# Editing an antibody against an archaeal zinc-binding protein

The surface this antibody covers is mostly helical and rich in charge, with lysines and glutamates surrounding a few hydrophobic side chains. It belongs to a zinc-binding protein from a Candidatus Bathyarchaeota archaeon. Every structure and binding effect described here is computed, and none has been measured.

Target: MNNAMSKDGKLFVIPCSGIGKALGTVGRTAMYEVVEKLRPNETTTVCLPLLTIGDETVLKLVRNNPCISIDGCPFQCANKNIEASKGRLAASFMVTDVLRENRDLKPEGVAELGPKGLKLSSILAQKITEKVDEINSR

Starting antibody Fv: VH: EVQLLESGGGLVQPGGSLRLSCAASGLNFSNYAMTWVRQAPGKGLEWVSGIGSRGSTTYYADSVKGRFTISRDNSKNTLYLQMNSLRAEDTAVYYCAKGALGRYLDIYWGQGTLVTVSS VL: DIQMTQSPSSLSASVGDRVTITCRSSQGISDSVAWYQQKPEKAPQSLIYAAKYLDSGVPSRFSGSGSGTDFTLTISNLQPEDFATYYCQQLYRAPLTFGGGTKVEIK

In silico complex, binder last:
């Protein structure tokens, strides 16, 4: 559903696009696992480029609802775009932190992560879901 | 090699208390949610409690809510279950398990520790 | 709470048989299902995660399928070591409920 009003009242899980980078794919895969499988009624996402260009509907959504950023590289594009838009940043995740703790799970491809990359994204998705539950219990 | 070792089981009278421990090795313990599962003699598996990887979220089956407390110490790689106000129906083998919300996460089971609640 | 209805509760089979065990959830749970094997007086062991992926070291004669509400564990070419009790569990939302179990016995 592309109706932005249906997203109001949910927690926004926003990954960096990360195109061409394996850890970007890990972050997006983790976001999809959270919003489509683990907490589909409590979470959603938004197109980061729409936030970047200042789309008024997306700006209102990220300002009125808690946001979780996921970044695959030190530039932290998702984090910085939410902050620059004056969004309600409730938590931030770095894929590199999860990889550092799980060095044997290095992704085996960029677009197709392979079994190791999928396990890495699932660990990240679990940690995000725990944060969603924590935020929603306040 | 992942290993989960439960301890602290034993014989206790109704109304008593017992603290179970689960020592974990061979994994990054702080990455994973943990659970307690029990099995009464001759019966199926029953989920008892779960705890998130940081310990900030806890979950309980209705049958134990208010009586049992799950906790973890990530610096010691140890999961705990404090069991208070024990009843005969709490008699079971108690297993700790690693896992897991997450589509691609493996689940590992401990060997179990027996709790017997009898007068 | 999400109920997991497992069937059959028991079955008899011979070595070499193909057996099928089913679980049905009371609501949609995507593919958040695990399958376990438990032999008498032993801890359960993981077989399948995310409905269809074999756990490490599990023989390829085990397979899982399903999504949504209907899930299946299949054992092809049943071996003597496969006579055990099998459980499904939903991992979608706490309480993380189990099916009632299926005892696979030698005919």
């Amino acid at each position: 559903m592309n109706n932005a009003m249906s997203k109001d009242g949910k927690l926004f899980v926003i990954p960096c696009s990360g195109i061409g980078k394996a850890l970007g794919t890990v972050g997006r895969t983790a976001m999809y696992e959270v919003v489509e499988k683990l907490r589909p009624n409590e979470t959603t996402t938004v197109c980061l480029p729409l936030l970047t260009i200042g789309d008024e509907t997306v700006l209102k959504l990220v300002r009125n609802n808690p946001c979780i950023s996921i970044d695959g590289c030190p530039f932290q594009c998702a984090n910085k775009n939410i902050e620059a838009s004056k969004g309600r940043l409730a938590a931030s995740f770095m894929v590199t932190d999860v990889l550092r703790e799980n060095r044997d799970l290095k992704p085996e491809g960029v677009a197709e992560l392979g079994p190791k990359g999928l396990k890495l994204s699932s660990i990240l998705a679990q940690k995000i879901t725990e944060k969603v539950d924590e935020i929603n219990s306040r | 090699e992942v290993q989960l070792l439960e301890s602290g089981g034993g014989l206790v009278q109704p109304g008593g208390s017992l603290r179970l421990s689960c020592a974990a090795s061979g994994l990054n313990f702080s990455n994973y949610a943990m659970t307690w599962v029990r099995q009464a003699p001759g019966k199926g598996l029953e989920w008892v409690s779960g705890i998130g990887s940081r310990g900030s979220t806890t979950y309980y089956a209705d049958s134990v809510k208010g009586r049992f407390t799950i906790s973890r110490d990530n610096s010691k790689n140890t999961l705990y279950l404090q069991m208070n106000s024990l009843r005969a129906e709490d008699t079971a083998v108690y297993y700790c398990a690693k896992g897991a919300l997450g589509r691609y996460l493996d689940i590992y089971w401990g060997q179990g520790t027996l709790v017997t609640v009898s007068s | 709470d999400i109920q997991m209805t497992q069937s059959p509760s028991s079955l008899s089979a011979s070595v070499g048989d193909r057996v099928t065990i089913t679980c049905r959830s009371s609501q949609g749970i995507s593919d958040s299902v695990a399958w376990y094997q438990q032999k008498p007086e032993k801890a359960p062991q993981s077989l399948i995660y995310a409905a269809k992926y074999l756990d490490s070291g599990v023989p390829s004669r085990f397979s899982g399928s399903g999504s949504g509400t209907d899930f299946t564990l299949t054992i092809s070419n049943l071996q003597p070591e496969d006579f055990a009790t099998y459980y499904c569990q939903q991992l979608y939302r706490a309480p993380l409920t189990f099916g009632g179990g299926t005892k696979v016995e030698i005919k």

HC and LC mark the antibody's heavy and light chains, each numbered sequentially; residues without a prefix are the target's. Each candidate is compared with its parent, the best design so far.

## 1. What does HC S53→R do?

HC S53, in CDR-H2, hydrogen-bonds to E130 through both backbone and side chain. With arginine, predicted affinity falls sharply. No reliable pose emerges, so the cause is uncertain, but arginine may be too long to replace serine's close-range bond.

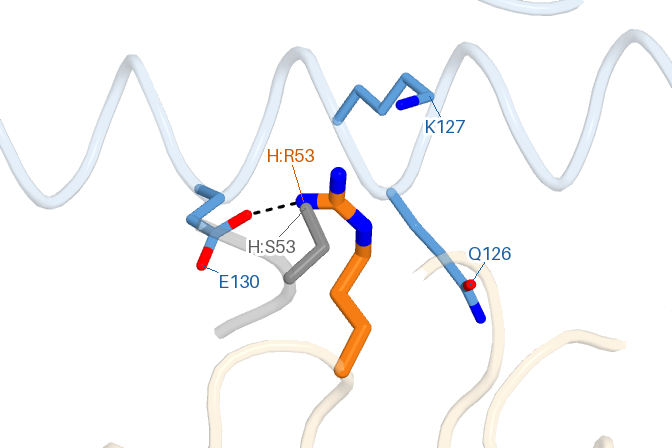
HC S53→R near Q126, K127 and E130, with the old side chain gray, the new one orange and target residues blue. Dashes in these pictures mark polar contacts in a single prediction; some don't hold up in repeat predictions, and the text doesn't count them.

## 2. What about HC G52→R?

Next door, HC G52 only grazes E130. The predicted effect is strongly negative. The model cannot place the antibody with confidence, so acidic neighbors are evidently no guarantee that arginine will suit a site.

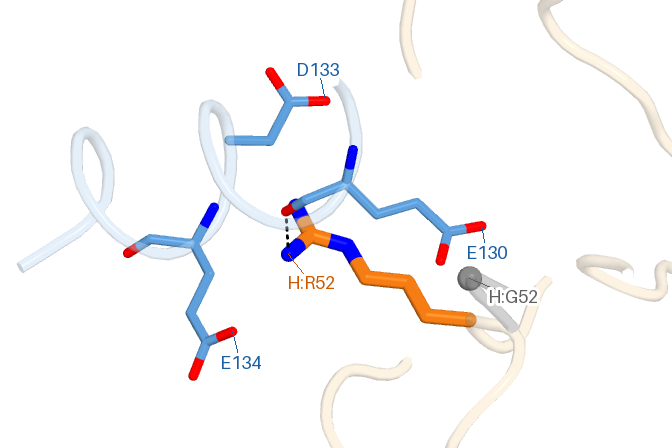
HC G52→R near E130, D133 and E134.

## 3. How does HC S53→K fare?

Lysine now replaces the serine that bonds to E130. It is predicted to diminish binding greatly. The pose is again uncertain, and the two results together suggest that long, positive side chains fit poorly here, close to K127.

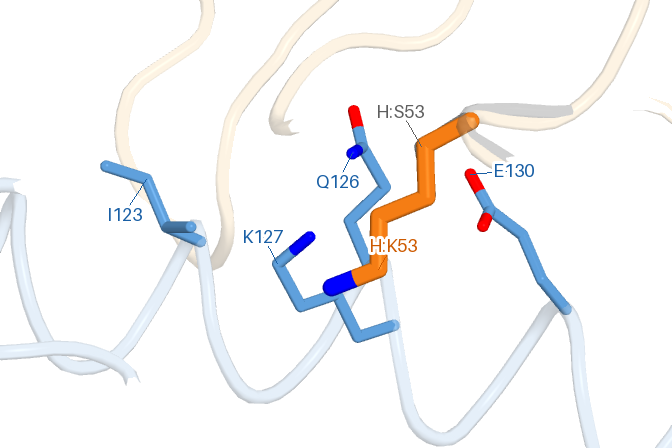
HC S53→K, laid onto the parent's pose, near I123, Q126, K127 and E130.

## 4. What follows from HC L101→M?

HC L101, in CDR-H3, lightly brushes Q126 and T129. Predicted affinity holds about level, and the parent stays. Methionine packs against both residues, but HC N31 loses its bond to K127, LC S30 its bond to K37, and HC T57 its packing on D133. Gains and losses may cancel.

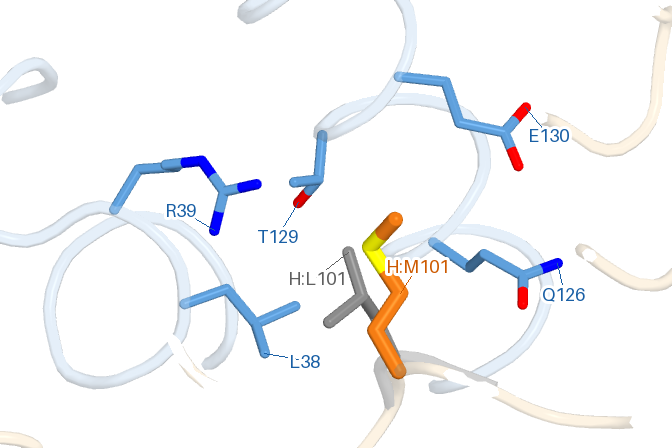
HC L101→M near L38, R39, Q126, T129 and E130.

## 5. What happens with HC Y104→R?

HC Y104 rests on L118, and its backbone bonds to S122. Predicted affinity drops steeply. There is no dependable structure to inspect, but a positive charge plausibly suits L118 and nearby K119 less well than an aromatic ring does.

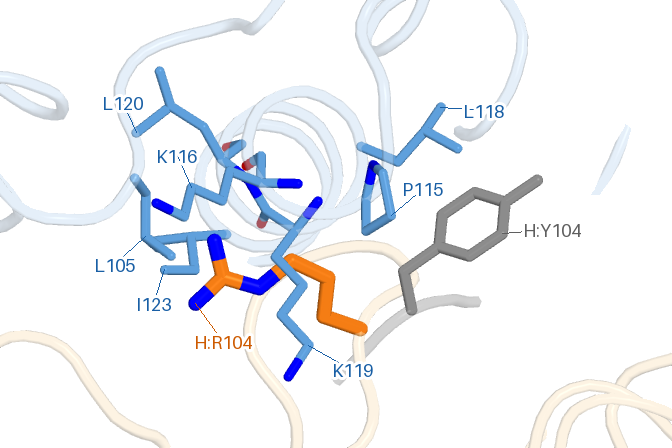
HC Y104→R, laid onto the parent's pose, near target residues including L118, K119 and I123.

## 6. How do HC N31→L and LC Y49→S combine?

HC N31, in CDR-H1, bonds to N102 and K127, packs against I123 and K127, and reaches Q126 through its backbone. LC Y49 is a framework residue with no lasting target contact. The pair is predicted to diminish binding severely, leaving no convincing pose. Leucine cannot make asparagine's side-chain bonds, though either edit could be responsible.

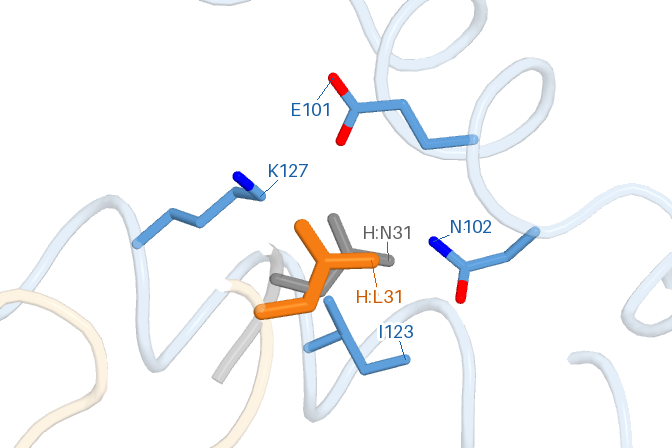
HC N31→L near E101, N102, I123 and K127.

## 7. What about HC S30→A with HC S53→F?

HC S30 bonds to K127 through its backbone, while HC S53 holds E130. The predicted effect is heavily negative, and the docking is unresolved. Phenylalanine adds bulk and removes a hydroxyl, echoing the other HC S53 edits, but the alanine's share is unknown.

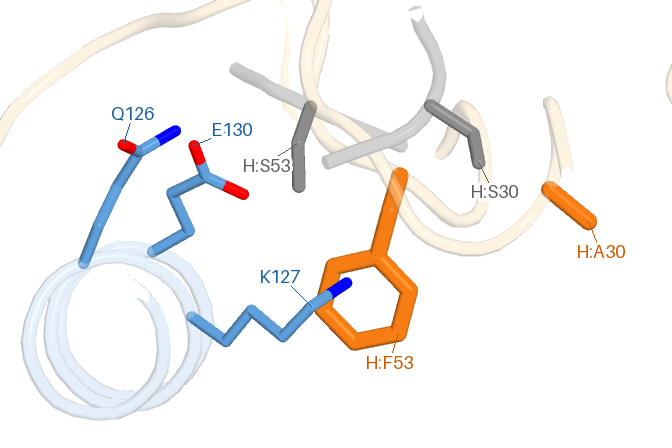
HC S30→A and HC S53→F near Q126, K127 and E130.

## 8. What does LC R93→D do?

LC R93, in CDR-L3, sits near R39, another positive residue. Reversing its charge makes predicted affinity plunge. No trustworthy pose explains why, although E42 is also nearby, and aspartate may trade one repulsion for another.

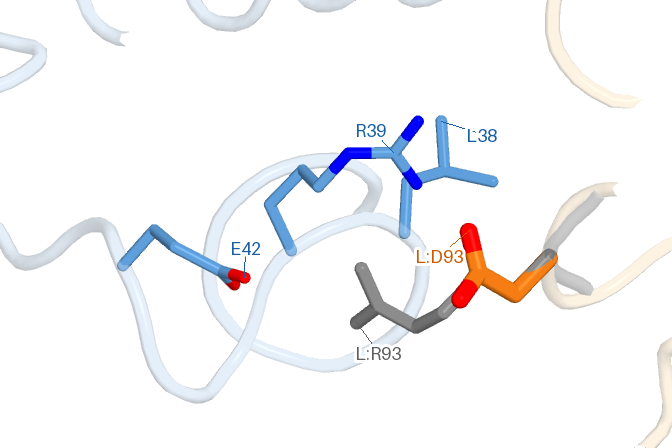
LC R93→D, laid onto the parent's pose, near L38, R39 and E42.

## 9. How do HC S30→D and HC D106→W fare?

HC S30 supplies a backbone bond to K127, and HC D106, in CDR-H3, forms a salt bridge with K119. Together the edits are predicted to diminish binding sharply. The complex cannot be modelled confidently; losing that bridge to a bulky ring is one possible cause, but neither edit is isolated.

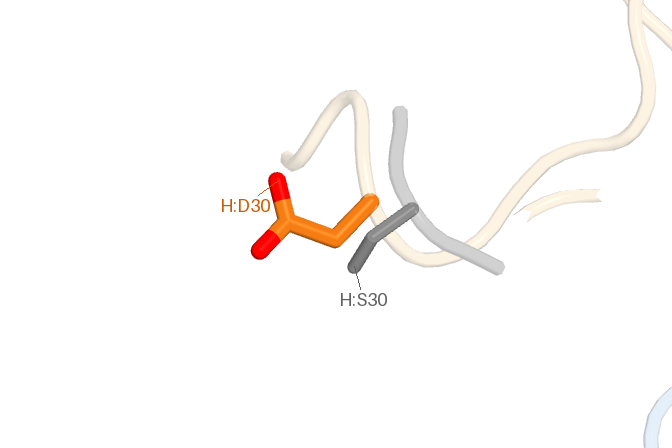
HC S30→D, laid onto the parent's pose, with no target residue close enough to draw.

## 10. What comes of HC Y104→D with LC Y92→W?

HC Y104 contacts L118 and S122, while LC Y92 skims K37, L38 and P40. Predicted affinity falls a long way, with no settled pose. HC position 104 may dislike charge of either sign, though the tryptophan could also be the problem.

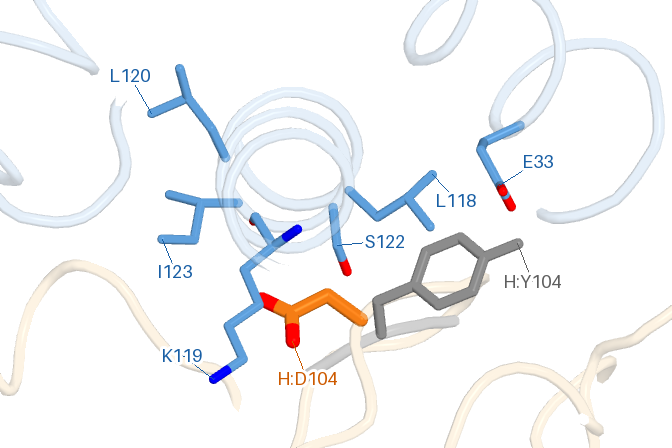
HC Y104→D near E33, L118, K119, L120, S122 and I123.

## 11. What happens with HC R103→S?

HC R103, in CDR-H3, makes a backbone bond to E33 and packs against E33 and K37, bringing its charge close to the lysine's. Serine is predicted to boost binding, and this candidate becomes the parent.

It keeps the backbone bond and packing on E33 and adds a side-chain hydrogen bond there. LC Y92 gains a backbone bond to R39, while HC N31 loses its bond to K127 and HC R54 its salt bridges with E130 and E134. Relieving repulsion from K37 while still engaging E33 probably outweighs those losses.

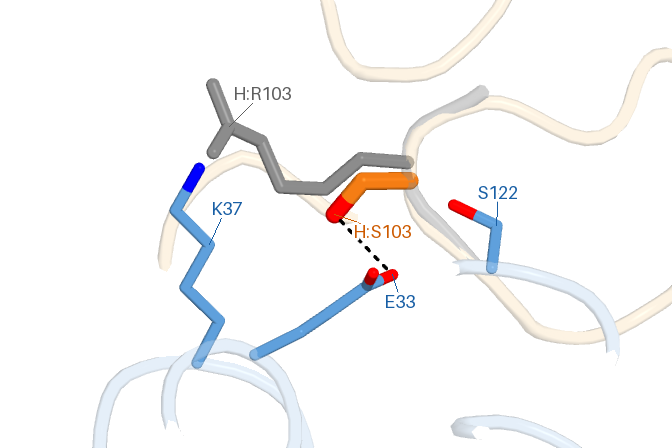
HC R103→S near E33, K37 and S122.

## 12. How do HC S56→R and LC D31→E combine?

HC S56, in CDR-H2, hardly reaches E134, and LC D31, in CDR-L1, forms a salt bridge with K37 in this parent. The predicted effect is positive, so both edits carry forward. Arginine still only grazes E134, and glutamate keeps the same bridge. These contacts do not explain the gain, and neither edit can claim it alone.

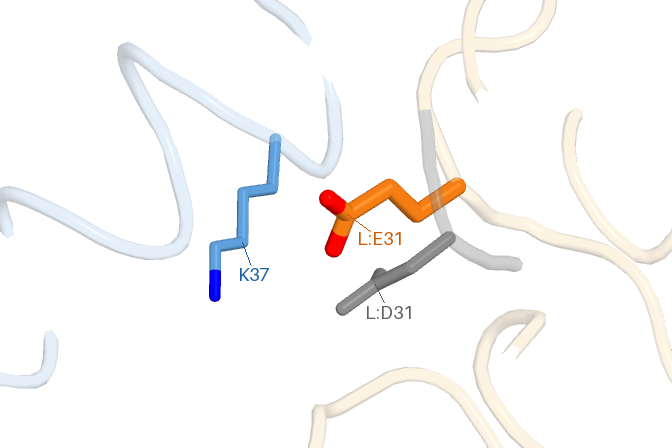
LC D31→E beside K37.

## 13. What about HC A33→G with HC Y104→F?

HC A33 now only brushes Q126 and E130, while HC Y104 contacts L118 and S122. Predicted affinity is essentially unchanged, and neither edit is kept.

Glycine stays marginal, and phenylalanine packs against E33, K37 and L38 instead. HC S53 gains a bond to K127, HC Y59 one to D133, and LC E31 packs on K37, but HC L101 loses its packing on Q126 and T129. A neutral ring seems acceptable at HC position 104, at least in this pairing.

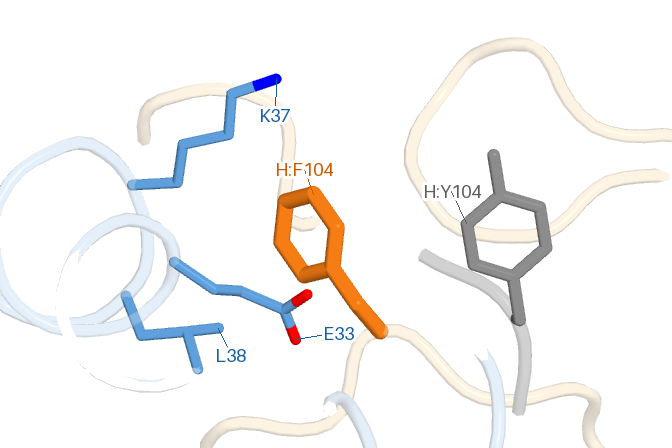
HC Y104→F near E33, K37 and L38, with the parent laid onto the new pose.

## 14. What does HC G52→Y do?

HC G52 has no side chain and makes only glancing contact with E130. With tyrosine, predicted affinity rises, giving a new parent. The ring packs against E130 and D133, and the residue hydrogen-bonds to D133. HC T57 gains a bond to E134, while HC L101 loses its packing on T129.

Arginine fared badly here in an earlier parent, so size alone is unlikely to be the reason. A flat, uncharged ring with a hydroxyl seems to match this stretch of helix.

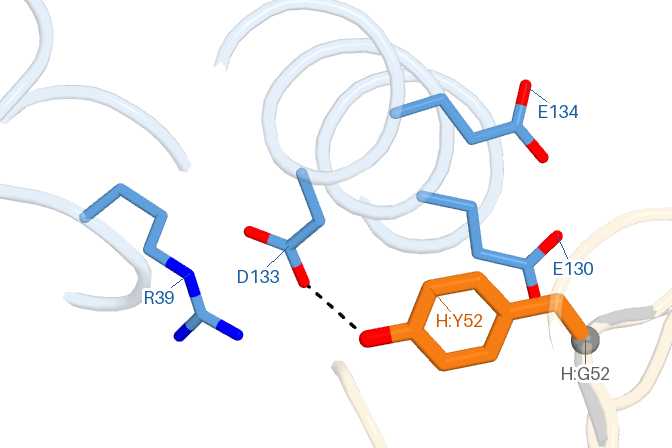
HC G52→Y near R39, E130, D133 and E134.

## 15. How does LC S30→E fare?

LC S30, in CDR-L1, packs against K37 and bonds to its backbone. Glutamate is predicted to diminish binding substantially, so the parent stays.

A salt bridge with K37 forms, but the pose shifts. HC Y52 gains packing on Q126 and T129, and HC R54 a backbone bond to E130. However, three hydrogen bonds disappear: HC S30 to K127, HC N31 to Q126, and HC Y52 to D133. The new bridge appears to cost alignment across the interface.

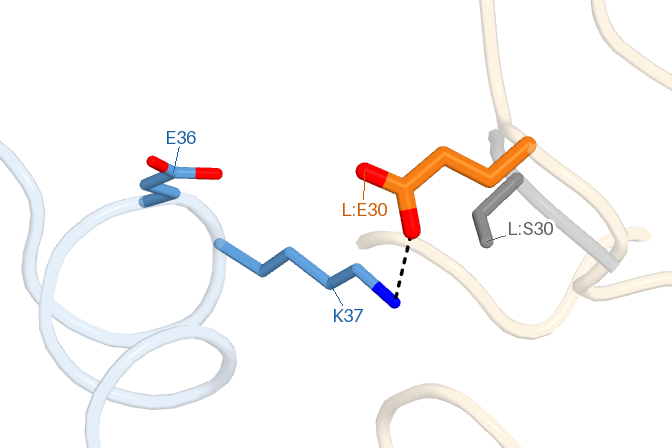
LC S30→E near E36 and K37, with the parent laid onto the new pose.

## 16. What comes of HC N31→D with HC Y52→G?

HC N31 bonds to N102 and Q126 and packs against I123; HC Y52 engages E130 and D133. The predicted effect is strongly negative, and the parent is retained.

Aspartate keeps asparagine's contacts and bridges to K127, but lies near negative E101. Glycine gives up the ring's contacts, and HC T57 loses its bond to E134. HC R56 gains a salt bridge with E134 while approaching positive R138. Given candidate 14, removing tyrosine probably contributes, though aspartate's own effect is unknown.

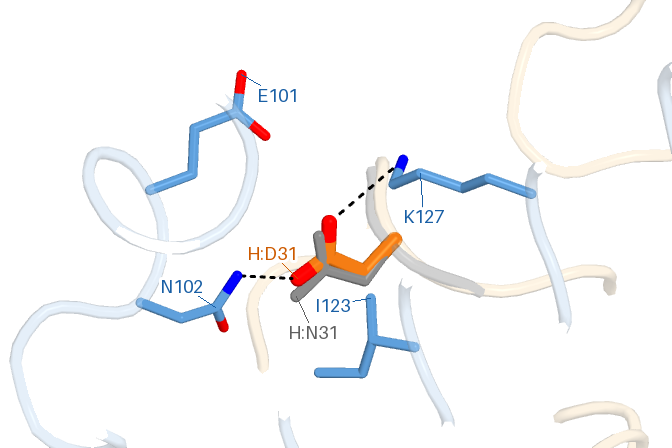
HC N31→D near E101, N102, I123 and K127.

## What does this target want from a binder?

The best design is candidate 14, carrying HC G52→Y, HC S56→R, HC R103→S and LC D31→E. Its predicted binding is far better than the starting antibody's, and its interface is modelled with confidence.

Final design: VH: EVQLLESGGGLVQPGGSLRLSCAASGLNFSNYAMTWVRQAPGKGLEWVSGIYSRGRTTYYADSVKGRFTISRDNSKNTLYLQMNSLRAEDTAVYYCAKGALGSYLDIYWGQGTLVTVSS VL: DIQMTQSPSSLSASVGDRVTITCRSSQGISESVAWYQQKPEKAPQSLIYAAKYLDSGVPSRFSGSGSGTDFTLTISNLQPEDFATYYCQQLYRAPLTFGGGTKVEIK

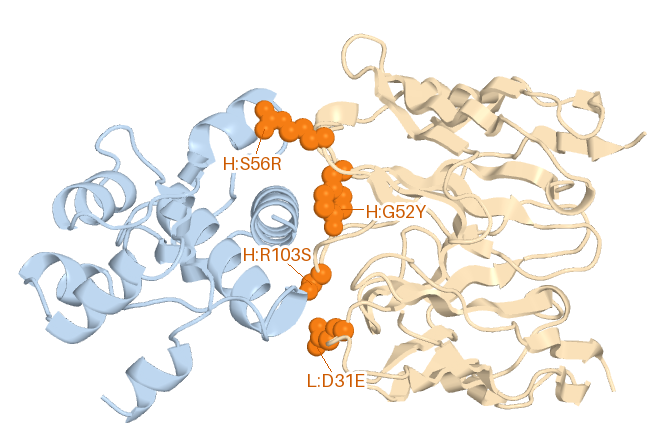
The final complex, with the target pale blue, the antibody pale orange and side chains that differ from the start as orange spheres.

Along the helix from S122 to E134, the predictions favor tyrosine at HC 52 against E130 and D133, a small hydrogen-bonding serine at HC 53, and a neutral aromatic at HC 104. HC N31 links N102, I123 and Q126, while HC L101 and HC L105 supply hydrophobic packing. HC R54 and HC T57 hold E134.

Around E33 and K37, they favor serines at HC 103 and LC 30, with an acidic side chain at LC 31 to pair with the lysine. LC Y92 and LC R93 cover the adjoining loop, where the arginine forms a salt bridge with E42 in the final model.

The predictions argue against long or bulky residues at HC 53, arginine at HC 52, 103 or 104, glutamate at LC 30 and aspartate at LC 93. On a surface with such mixed charges, they reward side chains that suit all their neighbors and preserve the existing hydrogen bonds.